Antibody Fv variants against a bacterial ParE-like toxin

The target is a ParE-like toxin domain-containing protein of a type II bacterial toxin-antitoxin system.

Target sequence: MKIYQSSLFEKKVKKMTKAEKEALDREVKNIAENPNIGEEKKGDLKGVFVHKFKLKTNLYLLAYRRADKDLELVMIGSHENYYRDLKSYLKSK

Starting Fv, with heavy (HC) and light (LC) chains each numbered sequentially: VH: QVQLVQSGAEVKKPGSSVKVSCKASGYSFNYYSISWVRQAPGQGLEYLGIIQIILDPFNYNEKFKGRVTITADKSTSTAYMELSSLRSEDTAVYYCARHPTAQDEDFGAMAVWGQGTMVTVSS VL: DVVMTQSPLSLPVTLGQPASISCRSSQSLLDDDGDTLLYWFQQRPGQSPRRLIYEASNRDSGVPDRFSGSGSGTDFTLKISRVEAEDVGVYYCMQDVLRPRTFGQGTKLEIK

Here is the predicted structure of the unmutated complex.
């Protein structure tokens, strides 16, 4: 299985702490073992899955896509504008 | 001491693949990103792609149309770049470079470089 | 792709004299956090690139203070106040604001 990342995901991870990266790594491994763990989205986000997890008191949303045996990590965030930013990124690509 | 040591020079035929290694030492490999850059003889620098070691995902310059695969082996602290369907224009020196983390005093991109690996593609 | 244009491409300089290298980008290099994601690298003959300046104006540790970076938006300059023999090589600018990361063509600095 190859795991790809979007430019948006790369930029978001660059700013994360070690603790945040460790939590995210555990969740990426969970997705790799069971790609159906996230909620598949509809409409403009069709084909995108969102996996939610907590770190301390914050809720994080990890967006990913499945391509046969491979994964693409699309976005990570916890801000209220998460889906708007995700839609905007995907439209510009 | 932070070091990136790359594999030796390779001579390849068109249509084949090459896999260059970049062995890291002197730091916590998993928390850093490794990027790859190439330089054709007498030419400038060209970006290939990057991997987030701990999370395992990579991306690449779309100019290469999926010919680039970047991986890492955490147990050996080694990153790899594989270029498939080689052409003569892929003849270049290939470099790995380490990006700093948010915890480093040196921020930004490509702070530490490997020594380079010459890949020659000829029939 | 963001186009990075350097000038001059060839820069002969007398030892001890100043040198100035220009880098222009086709788009602003200011990111959402207010950082200017422009980098300068030096490549001495036969060596791998070495980062000199990060984020437009910050010198890396161990880089002599005769090197300085300046500029904002789309126009950037690398200056060497007094060129030394060890400064011979090719200098590249790079942007990290948009993907793919792109480099300028390089400026070859030579002692005349």
């Amino acid at each position: 299985m190859k795991i790809y990342q979007s430019s948006l995901f790369e930029k978001k991870v660059k700013k994360m702490t070690k603790a945040e990266k460790e939590a995210l790594d555990r969740e990426v491994k969970n997705i790799a073992e069971n790609p159906n763990i996230g909620e598949e989205k509809k409409g403009d986000l069709k084909g995108v899955f969102v996996h939610k997890f907590k770190l301390k008191t914050n809720l994080y949303l990890l967006a990913y896509r499945r391509a046969d045996k491979d994964l693409e990590l699309v976005m990570i965030g916890s801000h209220e504008n998460y889906y708007r930013d995700l839609k905007s990124y995907l439209k510009s690509k | 001491q932070v070091q990136l040591v790359q594999s030796g020079a390779e001579v390849k035929k068109p249509g084949s693949s090459v896999k260059v290694s970049c062995k890291a030492s002197g730091y916590s490999f998993n928390y850093y990103s490794i990027s790859w850059v190439r330089q054709a003889p007498g030419q400038g620098l060209e970006y290939l792609g990057i991997i987030q070691i701990i999370l395992d995902p990579f991306n690449y310059n779309e100019k290469f149309k999926g010919r680039v695969t970047i991986t890492a082996d955490k147990s050996t602290s080694t990153a790899y770049m594989e270029l498939s369907s080689l052409r003569s224009e892929d003849t270049a020196v290939y470099y790995c470079a380490r990006h700093p983390t948010a915890q480093d005093e040196d921020f930004g991109a490509m702070a530490v470089w490997g020594q380079g690996t010459m890949v020659t593609v000829s029939s | 792709d963001v186009v990075m244009t350097q000038s001059p491409l060839s820069l002969p300089v007398t030892l001890g004299q100043p040198a100035s290298i220009s880098c222009r980008s086709s788009q602003s290099l200011l990111d959402d956090d207010g950082d200017t994601l422009l980098y300068w690298f030096q490549q001495r003959p036969g060596q791998s690139p070495r980062r000199l300046i990060y984020e437009a104006s910050n010198r890396d540790s161990g880089v002599p203070d005769r090197f300085s970076g300046s500029g904002s938006g789309t126009d950037f300059t690398l200056k060497i106040s007094r060129v030394e023999a060890e400064d011979v090589g090719v200098y590249y600018c790079m942007q990290d604001v948009l993907r793919p990361r792109t480099f300028g063509q390089g400026t070859k600095l030579e002692i005349k």

All structures and effects described here come from computation, not from experiment.

Step 1. HC Pro57Ala replaces a CDR-H2 proline that rests against target Ile3, Gln5 and Leu73. Computed binding goes up sharply, and the variant becomes the parent sequence. Alanine keeps the Ile3 and Gln5 contacts, neighbouring HC Phe58 now packs against target Lys2 and Ile3, and HC Ala102 gains a backbone hydrogen bond to target Lys14, although some contacts elsewhere are lost. Removing the rigid ring probably lets the loop settle better along the target strand.

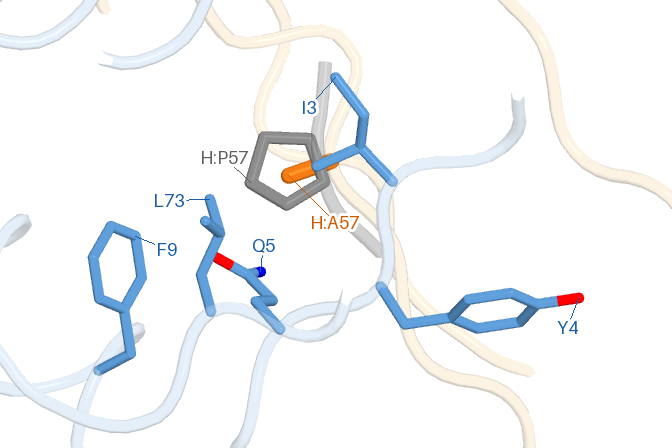
HC Pro57Ala near target Ile3, Gln5 and Leu73, with the old side chain gray, the new one orange and target residues blue. Only one of the repeated predictions is pictured each time, with dashes for its possible hydrogen bonds; the text counts only contacts that most of the models share.

Step 2. In HC Phe58Leu/Gln103Glu, the original phenylalanine lies along target Lys2, Ile3 and Tyr4, while the CDR-H3 glutamine only grazes target Lys15 to Thr17. Computed binding goes up, and both replacements are carried forward. HC Leu58 retains the Tyr4 contact and the backbone hydrogen bonds to target Ile3 and Gln5. HC Glu103 meets target Lys18 and bonds to its backbone. This may anchor CDR-H3, but the two effects cannot be separated.

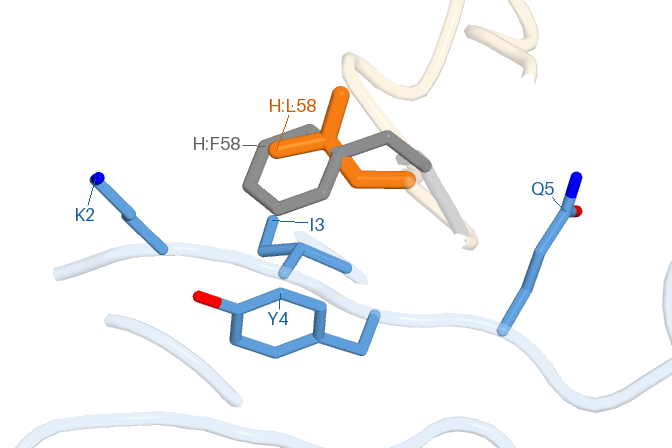
HC Phe58Leu beside target Lys2, Ile3, Tyr4 and Gln5.

Step 3. HC Gln52Leu/LC Asp35Met changes a glutamine that bonds to target Gln5 and contacts Val13, and a CDR-L1 aspartate at the fringe of target Lys15. The pair raises computed binding and enters the parent sequence. HC Leu52 stays on Val13, the HC Ala57 backbone gains a hydrogen bond to Gln5, and LC Met35 has no stable partner. Leucine plausibly suits the nonpolar valine better than an amide does.

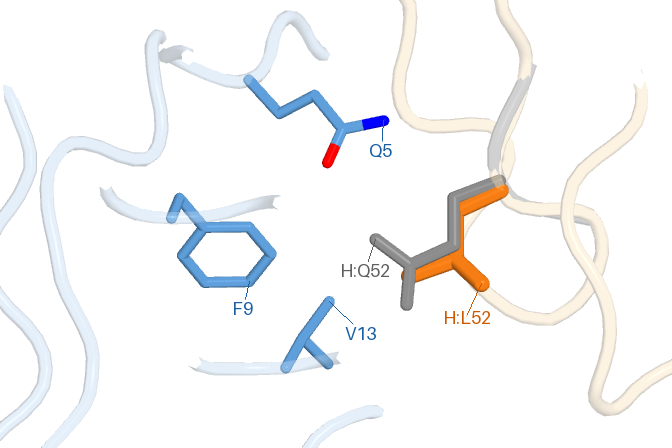
HC Gln52Leu with target Gln5, Phe9 and Val13.

Step 4. HC Ala102Ser/LC Arg101Leu alters both CDR3 loops. The alanine pairs backbones with target Lys14 and touches Lys15, and the arginine forms a salt bridge with target Glu10, close to Lys14. Computed binding goes down, so the parent sequence stays. Serine adds a hydrogen bond to the Lys15 backbone, but leucine makes no lasting contact, and the salt bridges from LC Asp31 and Asp33 to target Lys11 also disappear. Lost charge pairing is the likely cost.

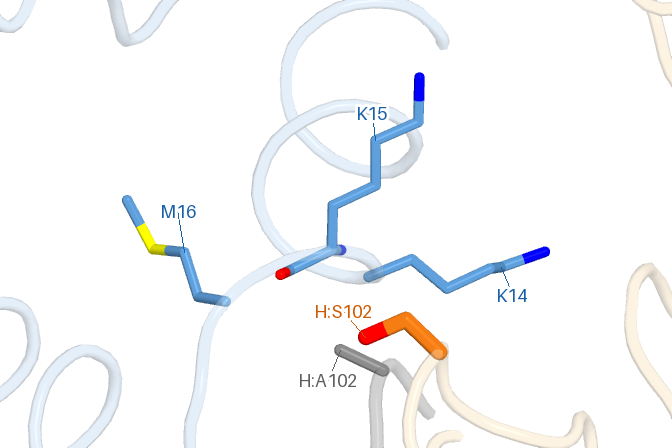
HC Ala102Ser next to target Lys14, Lys15 and Met16.

Step 5. HC Tyr31Leu/Ile50Arg removes a CDR-H1 tyrosine that packs against target Lys18 and Glu22 and hydrogen-bonds to Glu22, along with an isoleucine that hardly reaches target Gln5 and Glu10. A large fall in computed binding follows. HC Leu31 keeps Lys18 but loses Glu22, while HC Arg50 forms a salt bridge with Glu10. That bridge apparently cannot offset the missing tyrosine, or the arginine carries a cost of its own.

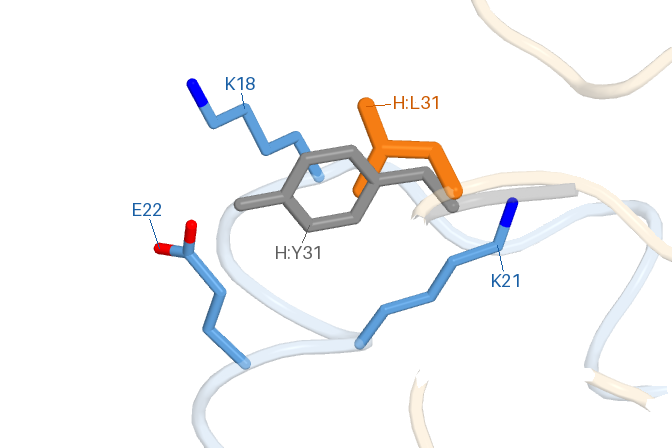
HC Tyr31Leu facing target Lys18, Lys21 and Glu22.

Step 6. HC Tyr31Glu changes only that tyrosine, which contacts target Lys18 and Glu22 and bonds through its backbone to Lys21. Computed binding goes down steeply. Glutamate forms a salt bridge with Lys18 but gives up the Lys21 and Glu22 interactions. This helix seems to favor a broad ring with a hydrogen-bonding tip over a negative charge, which target Glu22 may also repel.

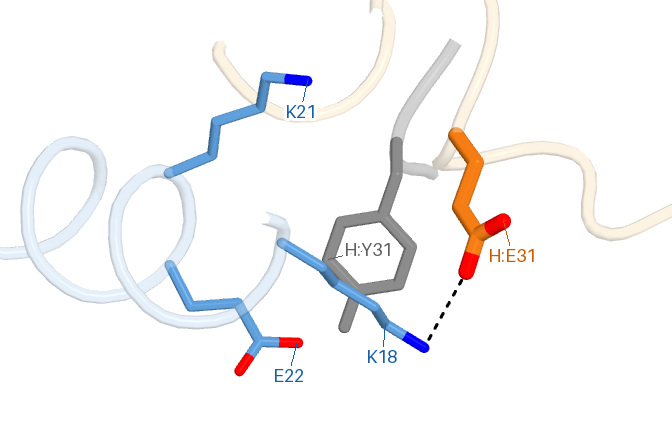
HC Tyr31Glu with target Lys18, Lys21 and Glu22.

Step 7. HC Ala102Trp/Gly108Gln enlarges two CDR-H3 residues whose backbones bond to target Lys14, the alanine also touching Lys15. Computed binding ends up far below that of the parent sequence. Tryptophan preserves the alanine's contacts and glutamine still bonds to Lys14, so the contacts do not explain the drop. Added bulk or the loss of glycine's flexibility may strain the loop.

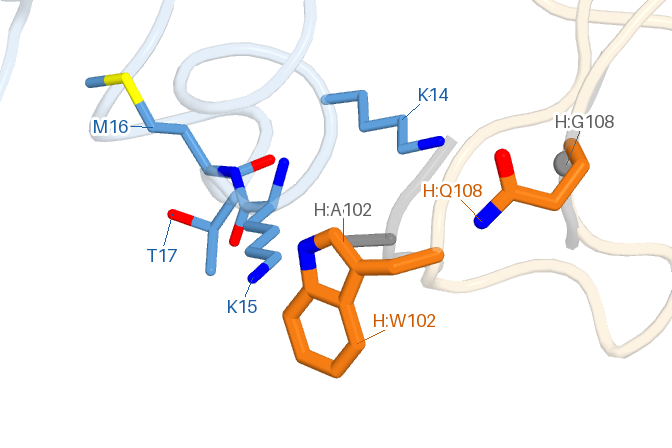
HC Ala102Trp/Gly108Gln alongside target Lys14 to Thr17.

Step 8. HC Ala102Ser is made alone, at the alanine lying against target Lys14 and Lys15. Computed binding is essentially unchanged, and the replacement is not kept. Serine reproduces the backbone bond and the packing, suggesting that the main chain matters most here. The result points to LC Arg101Leu as the source of the decline in step 4.

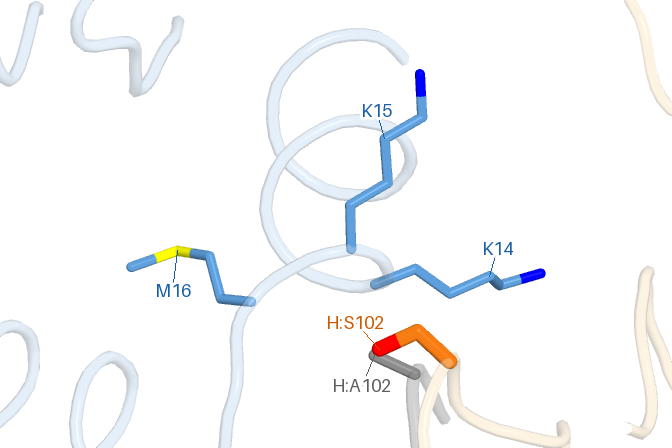
HC Ala102Ser against target Lys14, Lys15 and Met16.

Step 9. HC Ile50His/Ala57Leu replaces the isoleucine loosely adjoining target Gln5 and Glu10 and the alanine that packs against and bonds to Gln5. Computed binding goes down by a wide margin. The complex cannot be modelled reliably, so no new contacts can be assigned. Crowding at HC position 57 would fit alanine's advantage over proline, but HC Ile50 is also replaced in the unfavorable step 5, and either change could be responsible.

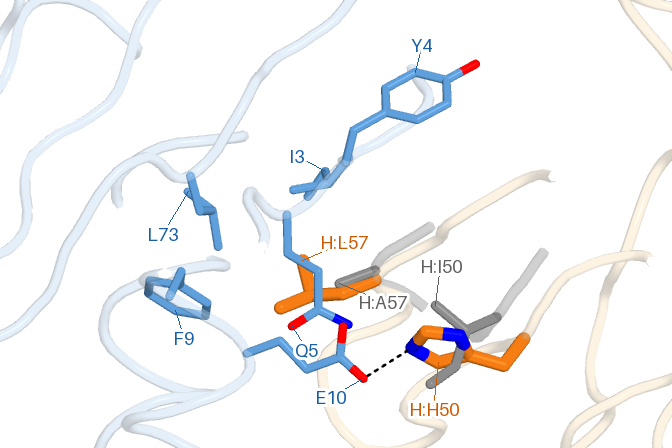
HC Ile50His/Ala57Leu near target Ile3, Gln5, Phe9, Glu10 and Leu73.

Step 10. HC Leu55Thr exchanges a leucine seated among target Phe9, Leu24, Asp25 and Val28. Computed binding holds level, and the parent sequence is retained. Threonine reaches only Leu24 and Asp25, while HC Thr101 gains a hydrogen bond to target Lys21. Either the leucine's extra reach contributes little or the new bond compensates for it.

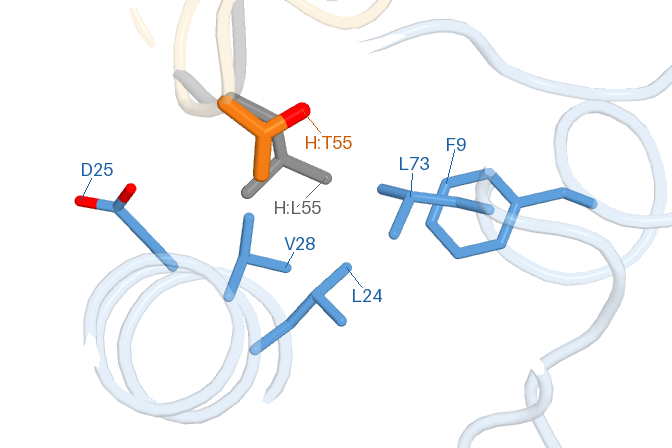
HC Leu55Thr among target Phe9, Leu24, Asp25 and Val28.

Step 11. HC Asn59Tyr replaces an asparagine hydrogen-bonded to the backbone of target Gln5. There is no appreciable shift in computed binding, and asparagine stays. Tyrosine only brushes Gln5, but LC Arg99 now bonds to the backbone of target Gln5 and Ser6, which may make up for the loss.

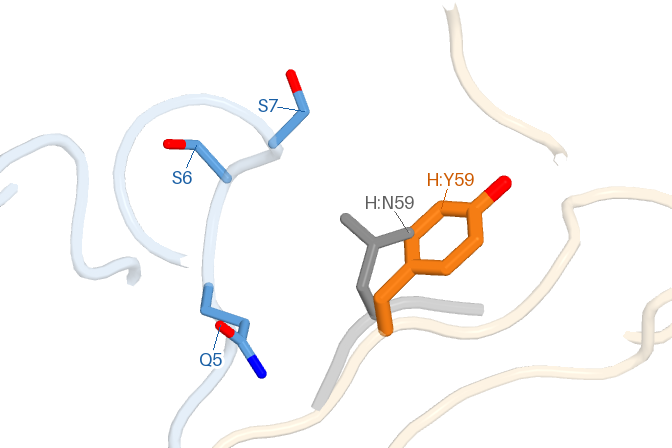
HC Asn59Tyr beside target Gln5, Ser6 and Ser7.

Step 12. HC Ala102Ser/LC Met35Asp changes the alanine on target Lys14 and Lys15 and returns a methionine with no stable contact to the starting aspartate. Computed binding stays about the same, and neither is adopted. Serine adds a bond to the Lys15 backbone, while aspartate finds no steady partner. Since serine alone is neutral, LC position 35 appears unimportant, and the gain in step 3 probably belongs to HC Gln52Leu.

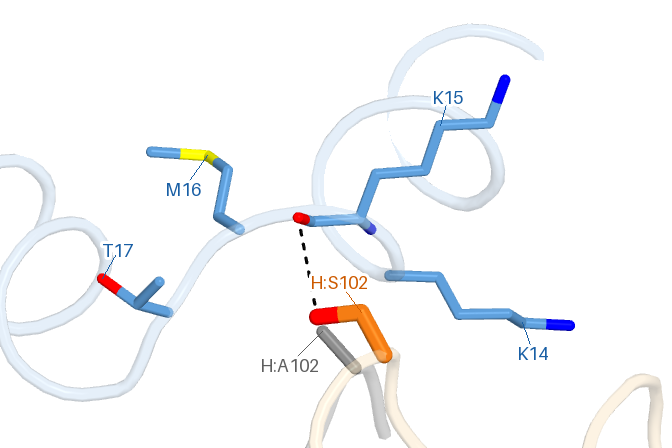
HC Ala102Ser with target Lys14 to Thr17.

Step 13. HC Ala102Gln puts a longer polar side chain where alanine meets target Lys14 and Lys15. The variant roughly matches the parent sequence in computed binding and is set aside. Both contacts persist, although HC Glu103 loses its bond to the target Lys18 backbone. The position evidently has some room, so the fall in step 7 more likely reflects tryptophan's particular bulk or HC Gly108Gln.

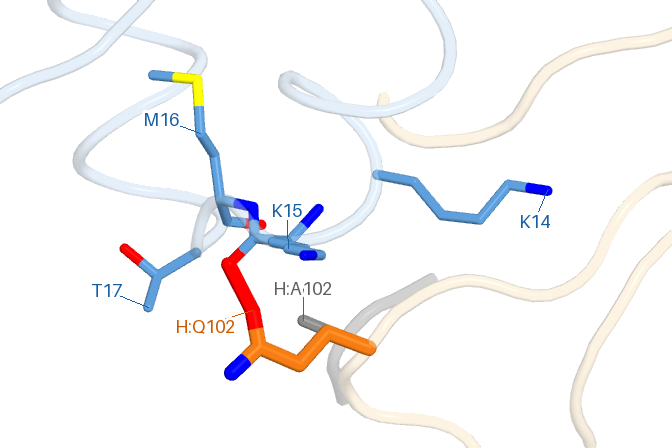
HC Ala102Gln near target Lys14 to Thr17.

Step 14. HC Pro100Gly/LC Asp32Phe changes a proline in marginal contact with target Lys14 and an aspartate that skims target Lys11. Computed binding moves neither up nor down to any clear degree, leaving the parent sequence in place. Glycine remains peripheral, and phenylalanine just reaches target Ser88. HC Thr101 gains hydrogen bonds to target Lys14 and Lys21 as HC Gly108 loses its bond to Lys14, so the rearrangements may cancel.

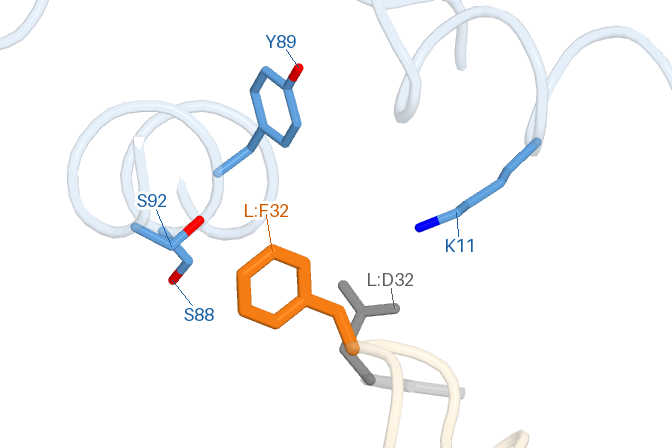
LC Asp32Phe with target Lys11, Ser88, Tyr89 and Ser92.

Step 15. HC Tyr31Gln/LC Asp33Trp replaces the tyrosine on target Lys18 and Glu22 and an aspartate salt-bridged to target Lys11 and Lys15. Computed binding goes down. Glutamine touches Lys18 and bonds to target Lys21 but, like leucine and glutamate before it, loses Glu22. Tryptophan lies against Lys11 without the salt bridges. Either loss could account for the decline, which new packing of HC Phe107 on target Lys14 and Lys15 may soften.

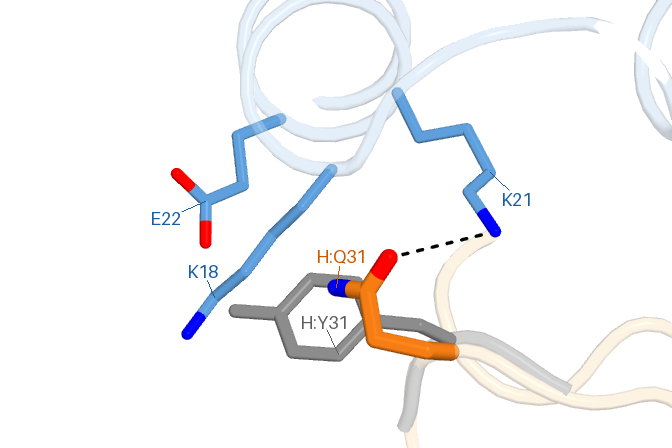
HC Tyr31Gln opposite target Lys18, Lys21 and Glu22.

Step 16. HC Thr101Gln lengthens a CDR-H3 residue that lightly touches target Lys14 and Lys21. Computed binding is little affected, and threonine is retained. Glutamine bonds to the backbone of target Met16 and packs against Lys18, but HC Ala102 loses its backbone bond to Lys14, in what looks like an even trade.

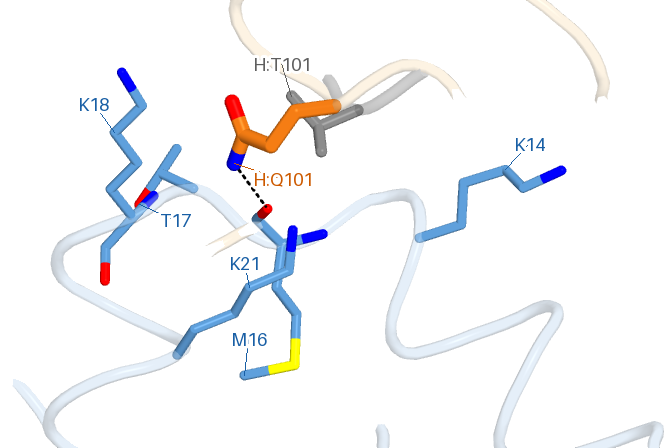
HC Thr101Gln among target Lys14, Met16, Lys18 and Lys21.

Step 17. LC Asp32Phe, on its own, replaces the aspartate at the edge of target Lys11. Computed binding remains level, and the replacement is not carried forward. The ring packs against target Leu8 and Asp85, while HC Glu103 loses contact with target Thr17. Its partners differ from those in step 14, suggesting that the ring has no well-defined pocket here.

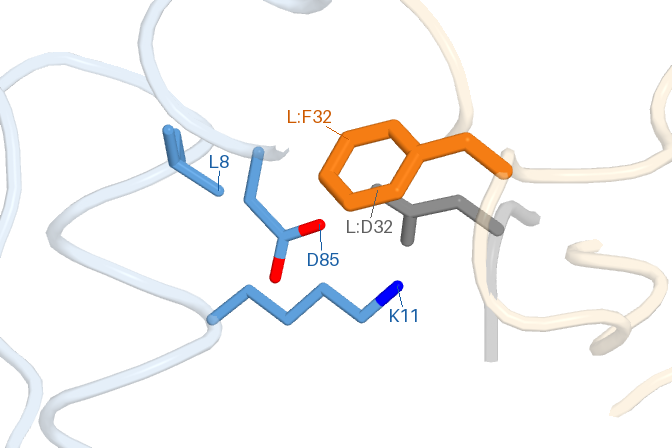
LC Asp32Phe beside target Leu8, Lys11 and Asp85.

The best design is the parent sequence established in step 3, carrying HC Gln52Leu/Pro57Ala/Phe58Leu/Gln103Glu and LC Asp35Met. Its computed binding is far above that of the starting Fv, and its interface is predicted with confidence.

Final sequence: VH: QVQLVQSGAEVKKPGSSVKVSCKASGYSFNYYSISWVRQAPGQGLEYLGIILIILDALNYNEKFKGRVTITADKSTSTAYMELSSLRSEDTAVYYCARHPTAEDEDFGAMAVWGQGTMVTVSS VL: DVVMTQSPLSLPVTLGQPASISCRSSQSLLDDDGMTLLYWFQQRPGQSPRRLIYEASNRDSGVPDRFSGSGSGTDFTLKISRVEAEDVGVYYCMQDVLRPRTFGQGTKLEIK

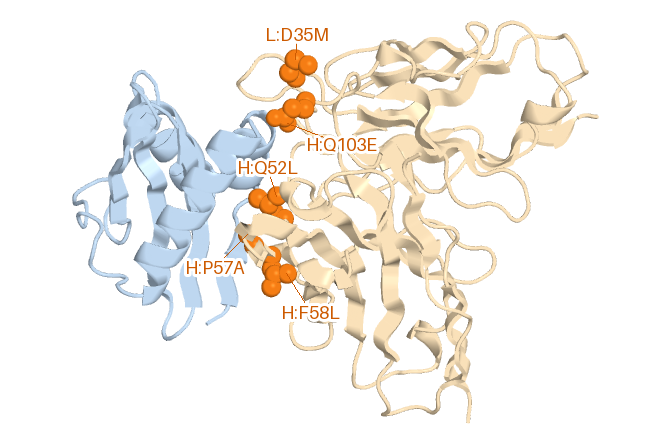
The whole final complex, with the target pale blue, the binder pale orange and side chains that differ from the start as orange spheres.

The predictions favor a binder whose CDR-H2 backbone pairs with the target strand from Ile3 to Gln5, with a small alanine in place of proline at HC position 57. Nonpolar side chains cover the adjoining helices: HC Leu52 on target Val13, and HC Ile54 and Leu55 around target Asp25, although threonine also serves at HC position 55. HC position 31 favors tyrosine, the only residue tried there that engages both target Lys18 and Glu22. CDR-H3 holds target Lys14 through the backbones of HC Ala102 and Gly108, and HC Glu103, favorable together with HC Leu58, reaches the backbone of target Lys18. The light chain supplies complementary charges, with LC Arg99 and Arg101 at target Glu10, LC Asp31 at target Lys11, and LC Asp33 at both Lys11 and Lys15.

The predictions argue against replacing HC Tyr31 or LC Arg101. On the weaker evidence of paired replacements, they also disfavor removing LC Asp33, placing arginine or histidine at HC position 50 or leucine at HC position 57, and enlarging HC positions 102 and 108 together. Serine or glutamine at HC position 102 and aromatic rings at HC position 59 or LC position 32 are tolerated but bring no computed gain.